The starting design is an antibody Fv set against a largely helical, acid-rich face of an Spx/MgsR family transcriptional regulator from Bacillota.

Target sequence: MKLICYKRCSTCKGVEKILDEKNISYELRDIKDENPTREELKAWHEKSGYDIKRFFNTSGKIYREENLKDKLKDMSLEEKYDLLATDGMIVKRPILFTDDDKILVGPDVKKYLESL

Starting design: VH: QITLKESGPTLVKPTQTLTLTCTVSGFSLTRYIVNWIRQPPGKALEWLGVILSVGLKFYNAAFMSRLTITKDNSKNQVVLTMNNMDPVDTATYYCARTDLNRGIKALDYWGQGTLVTVSS VL: DIQMTQSPSSLSASVGDRVTITCKASQDIDDDLAWYQQKPGKAPKLLIYDASKRFTGVPDRFSGSGYGTDFTFTISSLQPEDIATYFCQQHSPSRQTFGQGTKLEIK

Here is the predicted structure of the unmutated complex.
């Protein structure tokens, strides 16, 4: 599996702990240090079947301080990918790429791992 | 070679519109973003705004009423337009790149700058 | 807007000295802070990004640290070519703010 997390995120550390306790092999990518590209975010969104809003860290500092809730209403989908690519801290984490080629975001990651 | 170069008028009269062009080389405006920054003589740097890869823009709130940034990807040009110039707008104007592809959110390469003087 | 306060505003040091400059953010900016060097009449050059990462080609005598609101920039052994003004900057997608600068001189 591949896990995308932020190194200082407690939710992400909880997910890493579940993976380790279940002896699941995974690659770790830090979302801030290895910022997702616009092309990656587009591909992930299209494959995941989620609404694009699920990829935004709506509880995050940037989302609140820049009033993204209102600004997103006027953006095209391509502009939303552009915005998500500006800073990995805007992107919702954790993100899990499962061995059966699914992409899970946020709370769905922990729910999936606990079901294993 | 990564380069950015600012060009345009060096002298502007009060109330006139300033238009500056940043011409870039060694990278694509479809993958990298360009910021405008200015520095009044002897003062701190002031960020003016940014245009993103597909044309989404963010402006400094202090300038947004009179500031427009546009680009032409095929010409490798990013254009700053600033209306209603005043002597306090006298500054060196820079364009600078952000490399989002490597997660470098800072301004990694800068143009040499162009001094714009606003006086009668 | 986020305000960036640098200290000191100027300092004088000898070649070989350890130099420390601080930057305080008016609010928590995680590690979204950069340091720049600007020589007279020249454009700024990026030295440090994400508070502690050296940019390509930057000598290892330059370093940065900090998280949240308090940040430190260090030159471990001052060289004659390090005469410049140094700026901190918070970087975010839609707003960027610079410190007022620290002018560094050689005694």
């Amino acid at each position: 599996m591949k896990l995308i997390c932020y190194k200082r995120c407690s939710t992400c550390k909880g997910v890493e702990k579940i993976l380790d306790e279940k002896n699941i092999s995974y690659e770790l990518r830090d979302i801030k240090d290895e910022n997702p590209t616009r092309e990656e975010l587009k591909a992930w969104h299209e494959k995941s079947g989620y609404d694009i809003k699920r990829f935004f860290n709506t509880s995050g500092k940037i989302y609140r301080e820049e009033n993204l809730k209102d600004k997103l209403k006027d953006m095209s989908l391509e502009e939303k990918y552009d915005l998500l690519a500006t800073d990995g801290m805007i992107v919702k984490r954790p993100i899990l790429f499962t061995d059966d080629d699914k992409i899970l975001v946020g709370p769905d990651v922990k729910k999936y791992l606990e079901s294993l | 070679q990564i380069t950015l170069k600012e060009s345009g008028p060096t002298l502007v009269k009060p109330t006139q519109t300033l238009t500056l062009t940043c011409t870039v080389s060694g990278f694509s405006l479809t993958r990298y973003i360009v910021n405008w920054i200015r520095q009044p003589p002897g003062k701190a740097l002031e960020w003016l705004g940014v245009i993103l890869s597909v044309g989404l823009k963010f402006y400094n709130a202090a300038f947004m009423s009179r500031l427009t940034i546009t680009k032409d990807n095929s010409k490798n040009q990013v254009v700053l337009t600033m209306n209603n110039m005043d002597p306090v707008d006298t500054a060196t104007y820079y364009c600078a790149r952000t490399d989002l592809n490597r997660g470098i959110k800072a301004l990694d390469y800068w143009g040499q700058g162009t001094l714009v003087t606003v006086s009668s | 807007d986020i305000q960036m306060t640098q200290s000191p505003s100027s300092l004088s040091a000898s070649v070989g000295d350890r130099v420390t400059i601080t930057c305080k953010a008016s609010q928590d900016i995680d590690d979204d802070l950069a340091w720049y060097q600007q020589k007279p009449g020249k454009a700024p050059k990026l030295l440090i990004y994400d508070a502690s990462k050296r940019f390509t080609g930057v000598p290892d005598r330059f370093s940065g640290s900090g998280y949240g609101t308090d940040f430190t920039f260090t030159i471990s052994s001052l060289q004659p070519e390090d005469i410049a003004t140094y700026f901190c900057q918070q970087h975010s997608p839609s707003r960027q703010t610079f410190g007022q600068g620290t002018k560094l001189e050689i005694k």

Binder residues are marked HC (heavy chain) or LC (light chain), unmarked residues are the target's, and numbering is sequential along each chain. HC CDR2 lies across Met75, Glu79, Asp82 and Leu83, while HC CDR3 reaches Thr86 and Asp87. The LC makes mostly polar contacts around Lys32, Lys61, Glu65 and Glu66. All structures and effects described here come from computation, not experiment. Each variant is built on the best design so far, called the parent.

With HC valine 54 to alanine, HC glycine 103 to arginine and LC aspartate 32 to asparagine, predicted binding improves. HC Ala54 keeps the backbone hydrogen bond to Asp82 and settles against Glu78. HC Arg103 lies along Glu34 and hydrogen-bonds to Asn35, which glycine only grazed. LC Asn32 gives up a salt bridge to Lys32 but removes a negative charge beside Asp87. Any of these could contribute, and all three carry forward.

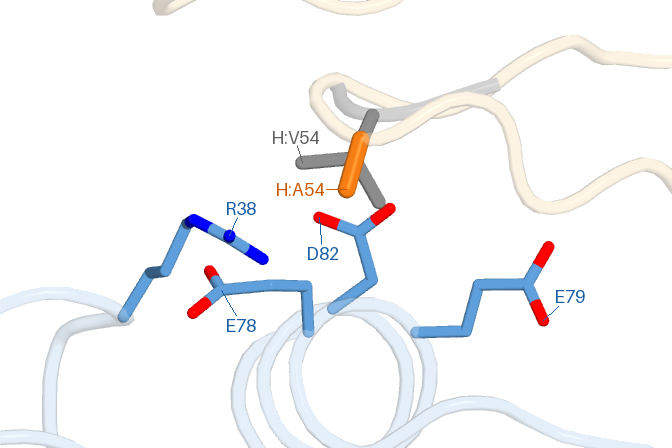
HC valine 54 to alanine, with the old side chain gray, the new one orange, and target Arg38, Glu78, Glu79 and Asp82 blue. Each close-up shows one of several predicted models, with close polar atoms joined by dashes; the text goes by what most predictions agree on, which may be fewer bonds.

The LC proline 93 to isoleucine variant is predicted to bind about as tightly as the parent. Isoleucine holds Thr86 but loses Ile62 and Ile90, suggesting some latitude here. Proline stays.

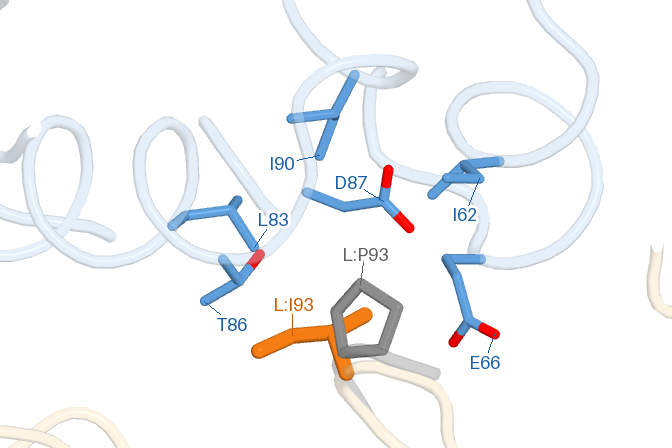
LC proline 93 to isoleucine, near target Ile62, Thr86 and Ile90.

Combining HC alanine 54 to tyrosine, HC leucine 56 to valine and LC aspartate 31 to tryptophan is expected to cost a great deal of affinity. Tyrosine adds a hydrogen bond to Arg38, but the shorter valine misses Asp82 and Leu83, and tryptophan replaces a salt bridge to Lys32 with packing. None is kept.

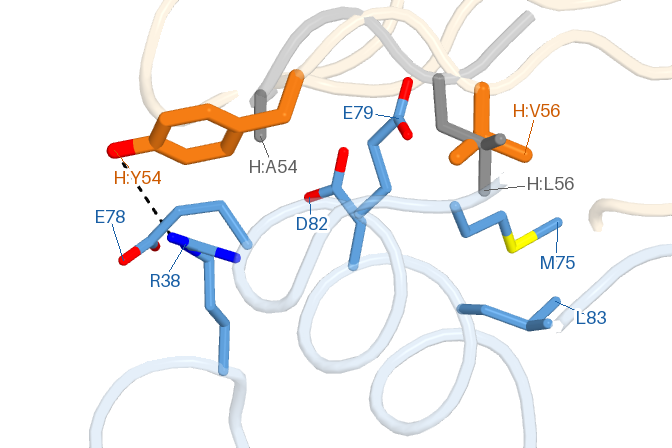
HC alanine 54 to tyrosine and leucine 56 to valine, near target Arg38, Asp82 and Leu83.

For HC serine 53 to proline, modelled binding improves. The ring rests on Asp82, which serine hardly reached, and may also stiffen the loop. HC Leu56 slips off Leu83, but proline joins the parent.

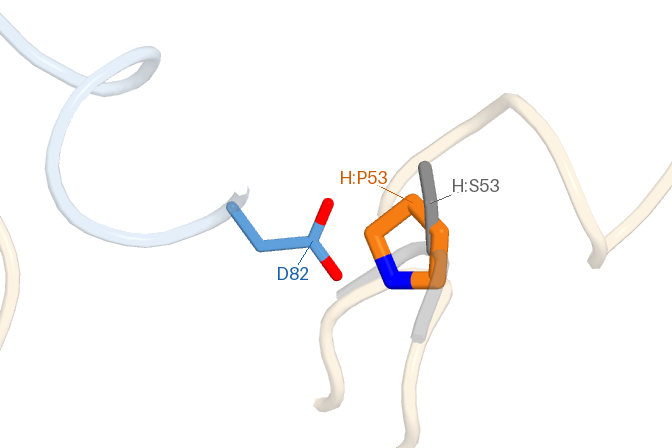
HC serine 53 to proline, beside target Asp82.

The HC lysine 105 to arginine variant roughly matches the parent in predicted binding. Either side chain pairs with Asp87 while sitting near the like charge of Lys32, so the same compromise appears to persist. Lysine stays.

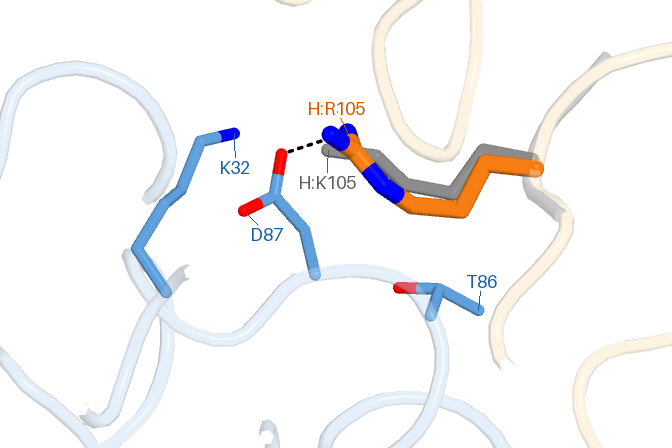
HC lysine 105 to arginine, near target Lys32 and Asp87.

Changing LC aspartate 30 to serine is expected to leave affinity about level. Serine hydrogen-bonds to Lys32, which aspartate only brushed, but LC Asp28 loses its salt bridge to Lys61. The effects may cancel, and the parent stands.

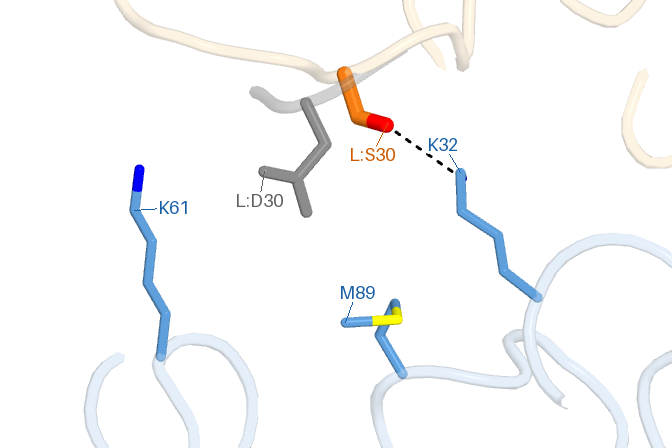
LC aspartate 30 to serine, near target Lys32 and Lys61.

With HC arginine 31 to serine, HC proline 53 to serine and LC histidine 91 to tyrosine, computed binding is essentially unaffected. Neither HC 31 nor LC 91 engages the target consistently, before or after. Proline's packing on Asp82 disappears, perhaps offset by HC Leu56 gaining Asp82 and Leu83. The parent is retained.

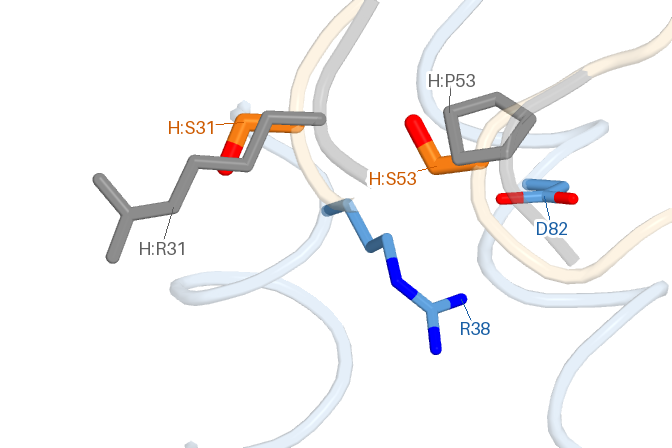
HC proline 53 to serine and arginine 31 to serine, with target Arg38 and Asp82.

The variant with HC leucine 100 to phenylalanine, HC alanine 106 to glycine and LC aspartate 31 to serine is predicted to bind more tightly than the parent. Leucine met only Thr86, whereas the broad aromatic ring also covers Asp82 and Ala85. HC 106 has no lasting contact either way. LC Ser31 forfeits the Lys32 salt bridge, while neighbouring LC Asn32 gains hydrogen bonds to Lys32 and Asp87. The contributions cannot be separated, and all three mutations carry forward.

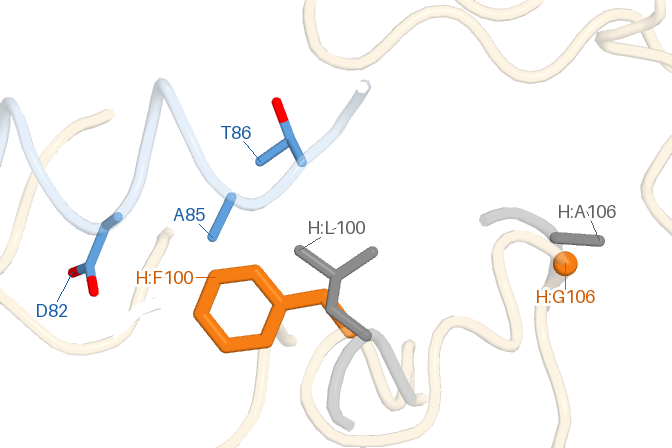
HC leucine 100 to phenylalanine and alanine 106 to glycine, with target Asp82, Ala85 and Thr86.

Together, HC leucine 52 to phenylalanine, HC phenylalanine 100 to arginine and LC proline 93 to histidine are expected to lower affinity. HC Phe52 adds contact with Thr86, and LC His93 hydrogen-bonds to Glu66 but leaves Ile62. HC Arg100 forms a salt bridge with Asp82, yet abandons Ala85 and Thr86 and approaches the positive Arg38, plausibly a poor trade. The set is dropped.

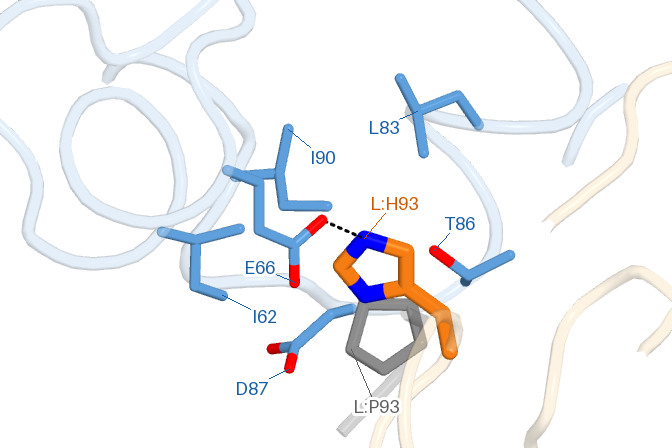
LC proline 93 to histidine, near target Ile62, Glu66, Leu83 and Thr86.

For HC arginine 31 to asparagine, HC leucine 52 to arginine and LC isoleucine 29 to glutamate, predicted binding suffers badly. HC Asn31 exchanges the current parent's Glu39 salt bridge for a hydrogen bond to Arg38. HC Arg52 bonds to Asp82 and Thr86, but HC Phe100 comes off Asp82, and LC Glu29 finds no stable target partner. New polar bonds apparently fail to cover the losses, and the parent stands.

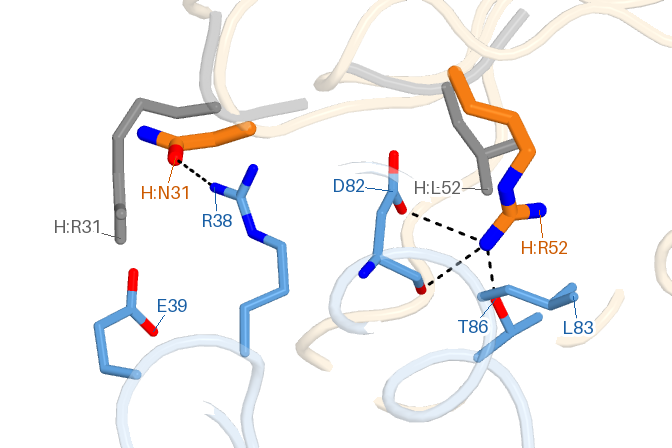
HC leucine 52 to arginine and arginine 31 to asparagine, near target Arg38, Glu39, Asp82 and Thr86.

The variant with HC leucine 56 to phenylalanine, HC asparagine 101 to lysine and HC arginine 103 to tyrosine is modelled as binding far less tightly. Phenylalanine reaches Asp74 but leaves Leu83. Lysine pairs with Glu39 as HC Arg31 loses that partner. Tyrosine still touches Asn35, without arginine's hydrogen bond to its backbone or contact with Glu34. None is adopted.

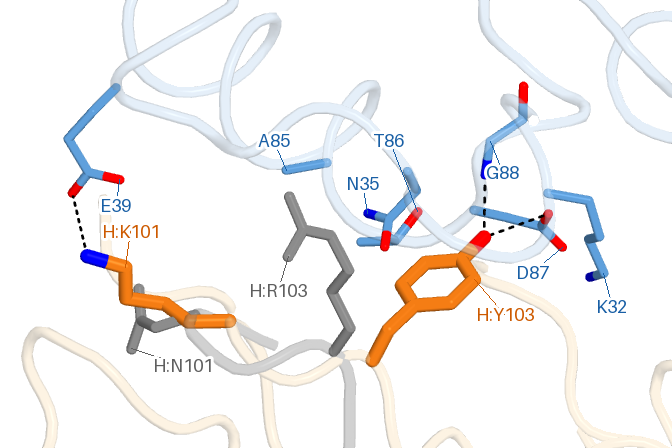
HC arginine 103 to tyrosine and asparagine 101 to lysine, near target Asn35 and Glu39.

Combining HC arginine 31 to asparagine, HC leucine 52 to isoleucine and HC phenylalanine 100 to proline is expected to cut affinity sharply. Isoleucine preserves contact with Asp82, but asparagine loses the Glu39 salt bridge. Proline gives up nearly all the aromatic ring's packing and may distort the loop. The parent is unchanged.

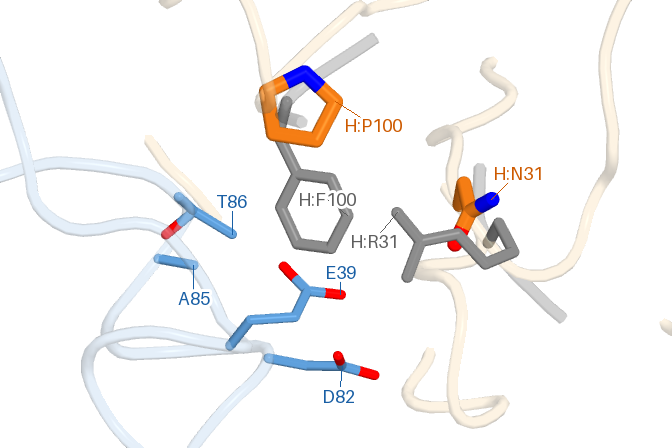
HC phenylalanine 100 to proline and arginine 31 to asparagine, with target Glu39, Asp82, Ala85 and Thr86.

With HC arginine 31 to lysine, LC glutamine 27 to asparagine and LC serine 31 to aspartate, computed binding hardly moves. The first two lose their bonds to Glu39 and Glu65, respectively. Restored salt bridges from LC Asp31 to Lys32 and LC Asp28 to Lys61 may compensate. The parent stays.

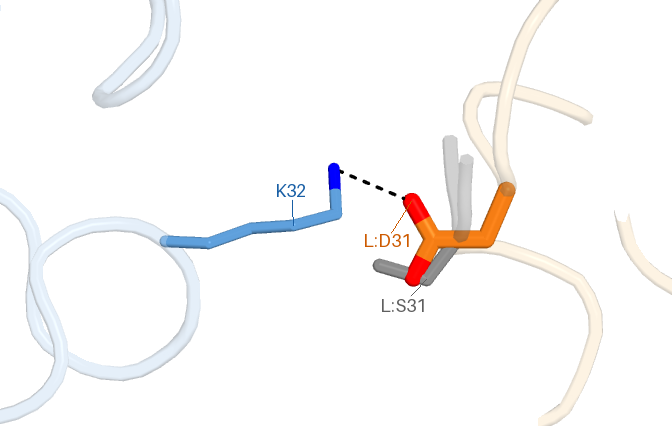
LC serine 31 to aspartate, beside target Lys32.

The variant with HC leucine 56 to isoleucine, HC arginine 103 to tyrosine and LC aspartate 28 to serine is predicted to bind much more weakly. Isoleucine loses Leu83 and the backbone hydrogen bond to Glu79, while tyrosine retains Glu34 but lets go of Asn35. Serine preserves the backbone bond to Lys61, so the HC mutations seem the likelier causes. All are discarded.

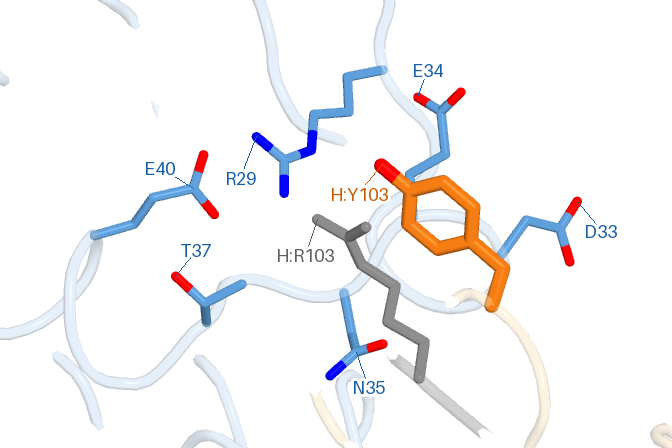
HC arginine 103 to tyrosine, near target Arg29, Glu34 and Asn35.

Changing HC alanine 54 to isoleucine is expected to reduce affinity greatly. The backbone bond to Asp82 survives, but packing shifts from Glu78 and Glu79 onto Asp82. HC Pro53 loses Asp82, and HC Leu56 loses its backbone bond to Glu79, suggesting that the branched side chain unseats the loop. Alanine stays.

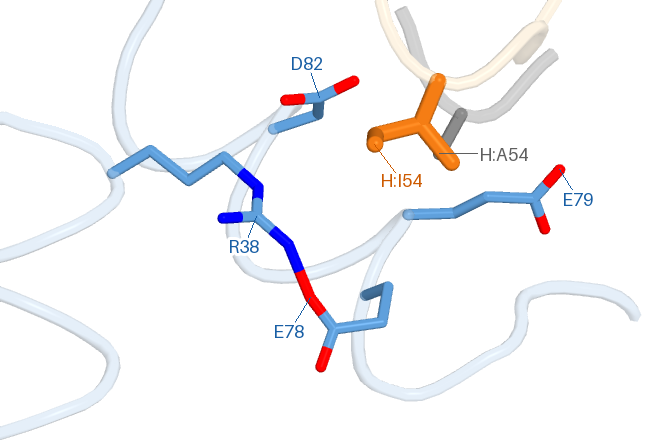
HC alanine 54 to isoleucine, near target Glu78, Glu79 and Asp82.

The best design overall carries HC Pro53, Ala54, Phe100, Arg103 and Gly106 with LC Ser31 and Asn32, and its predicted binding is far better than the starting design's.

Final design: VH: QITLKESGPTLVKPTQTLTLTCTVSGFSLTRYIVNWIRQPPGKALEWLGVILPAGLKFYNAAFMSRLTITKDNSKNQVVLTMNNMDPVDTATYYCARTDFNRRIKGLDYWGQGTLVTVSS VL: DIQMTQSPSSLSASVGDRVTITCKASQDIDSNLAWYQQKPGKAPKLLIYDASKRFTGVPDRFSGSGYGTDFTFTISSLQPEDIATYFCQQHSPSRQTFGQGTKLEIK

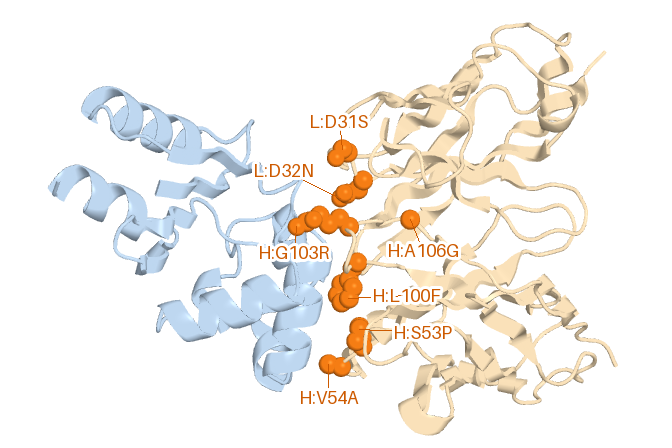
The whole final complex, with the target pale blue, the binder pale orange and side chains that differ from the start as orange spheres.

Against this target, the predictions favor close, mostly nonpolar packing from Met75 to Thr86, centred on Asp82. Single mutations support a small side chain at HC 54 and proline at HC 53, although serine can serve there alongside other changes. Combined variants point less directly to leucine at HC 56, an aromatic ring at HC 100 and arginine at HC 103 to reach the Asn35 backbone. The LC appears more forgiving, with neutral LC Asn32 bridging Lys32 and Asp87, and LC Ser94 and LC Arg95 engaging Glu66.

The clearest thing to avoid is bulk at HC 54. Every variant replacing HC Leu52, Leu56, Phe100 or Arg103 also loses predicted affinity, though always with other mutations present. Despite the acidic surface, the predictions do not favor variants that gain a salt bridge to Asp82 while giving up packing around it.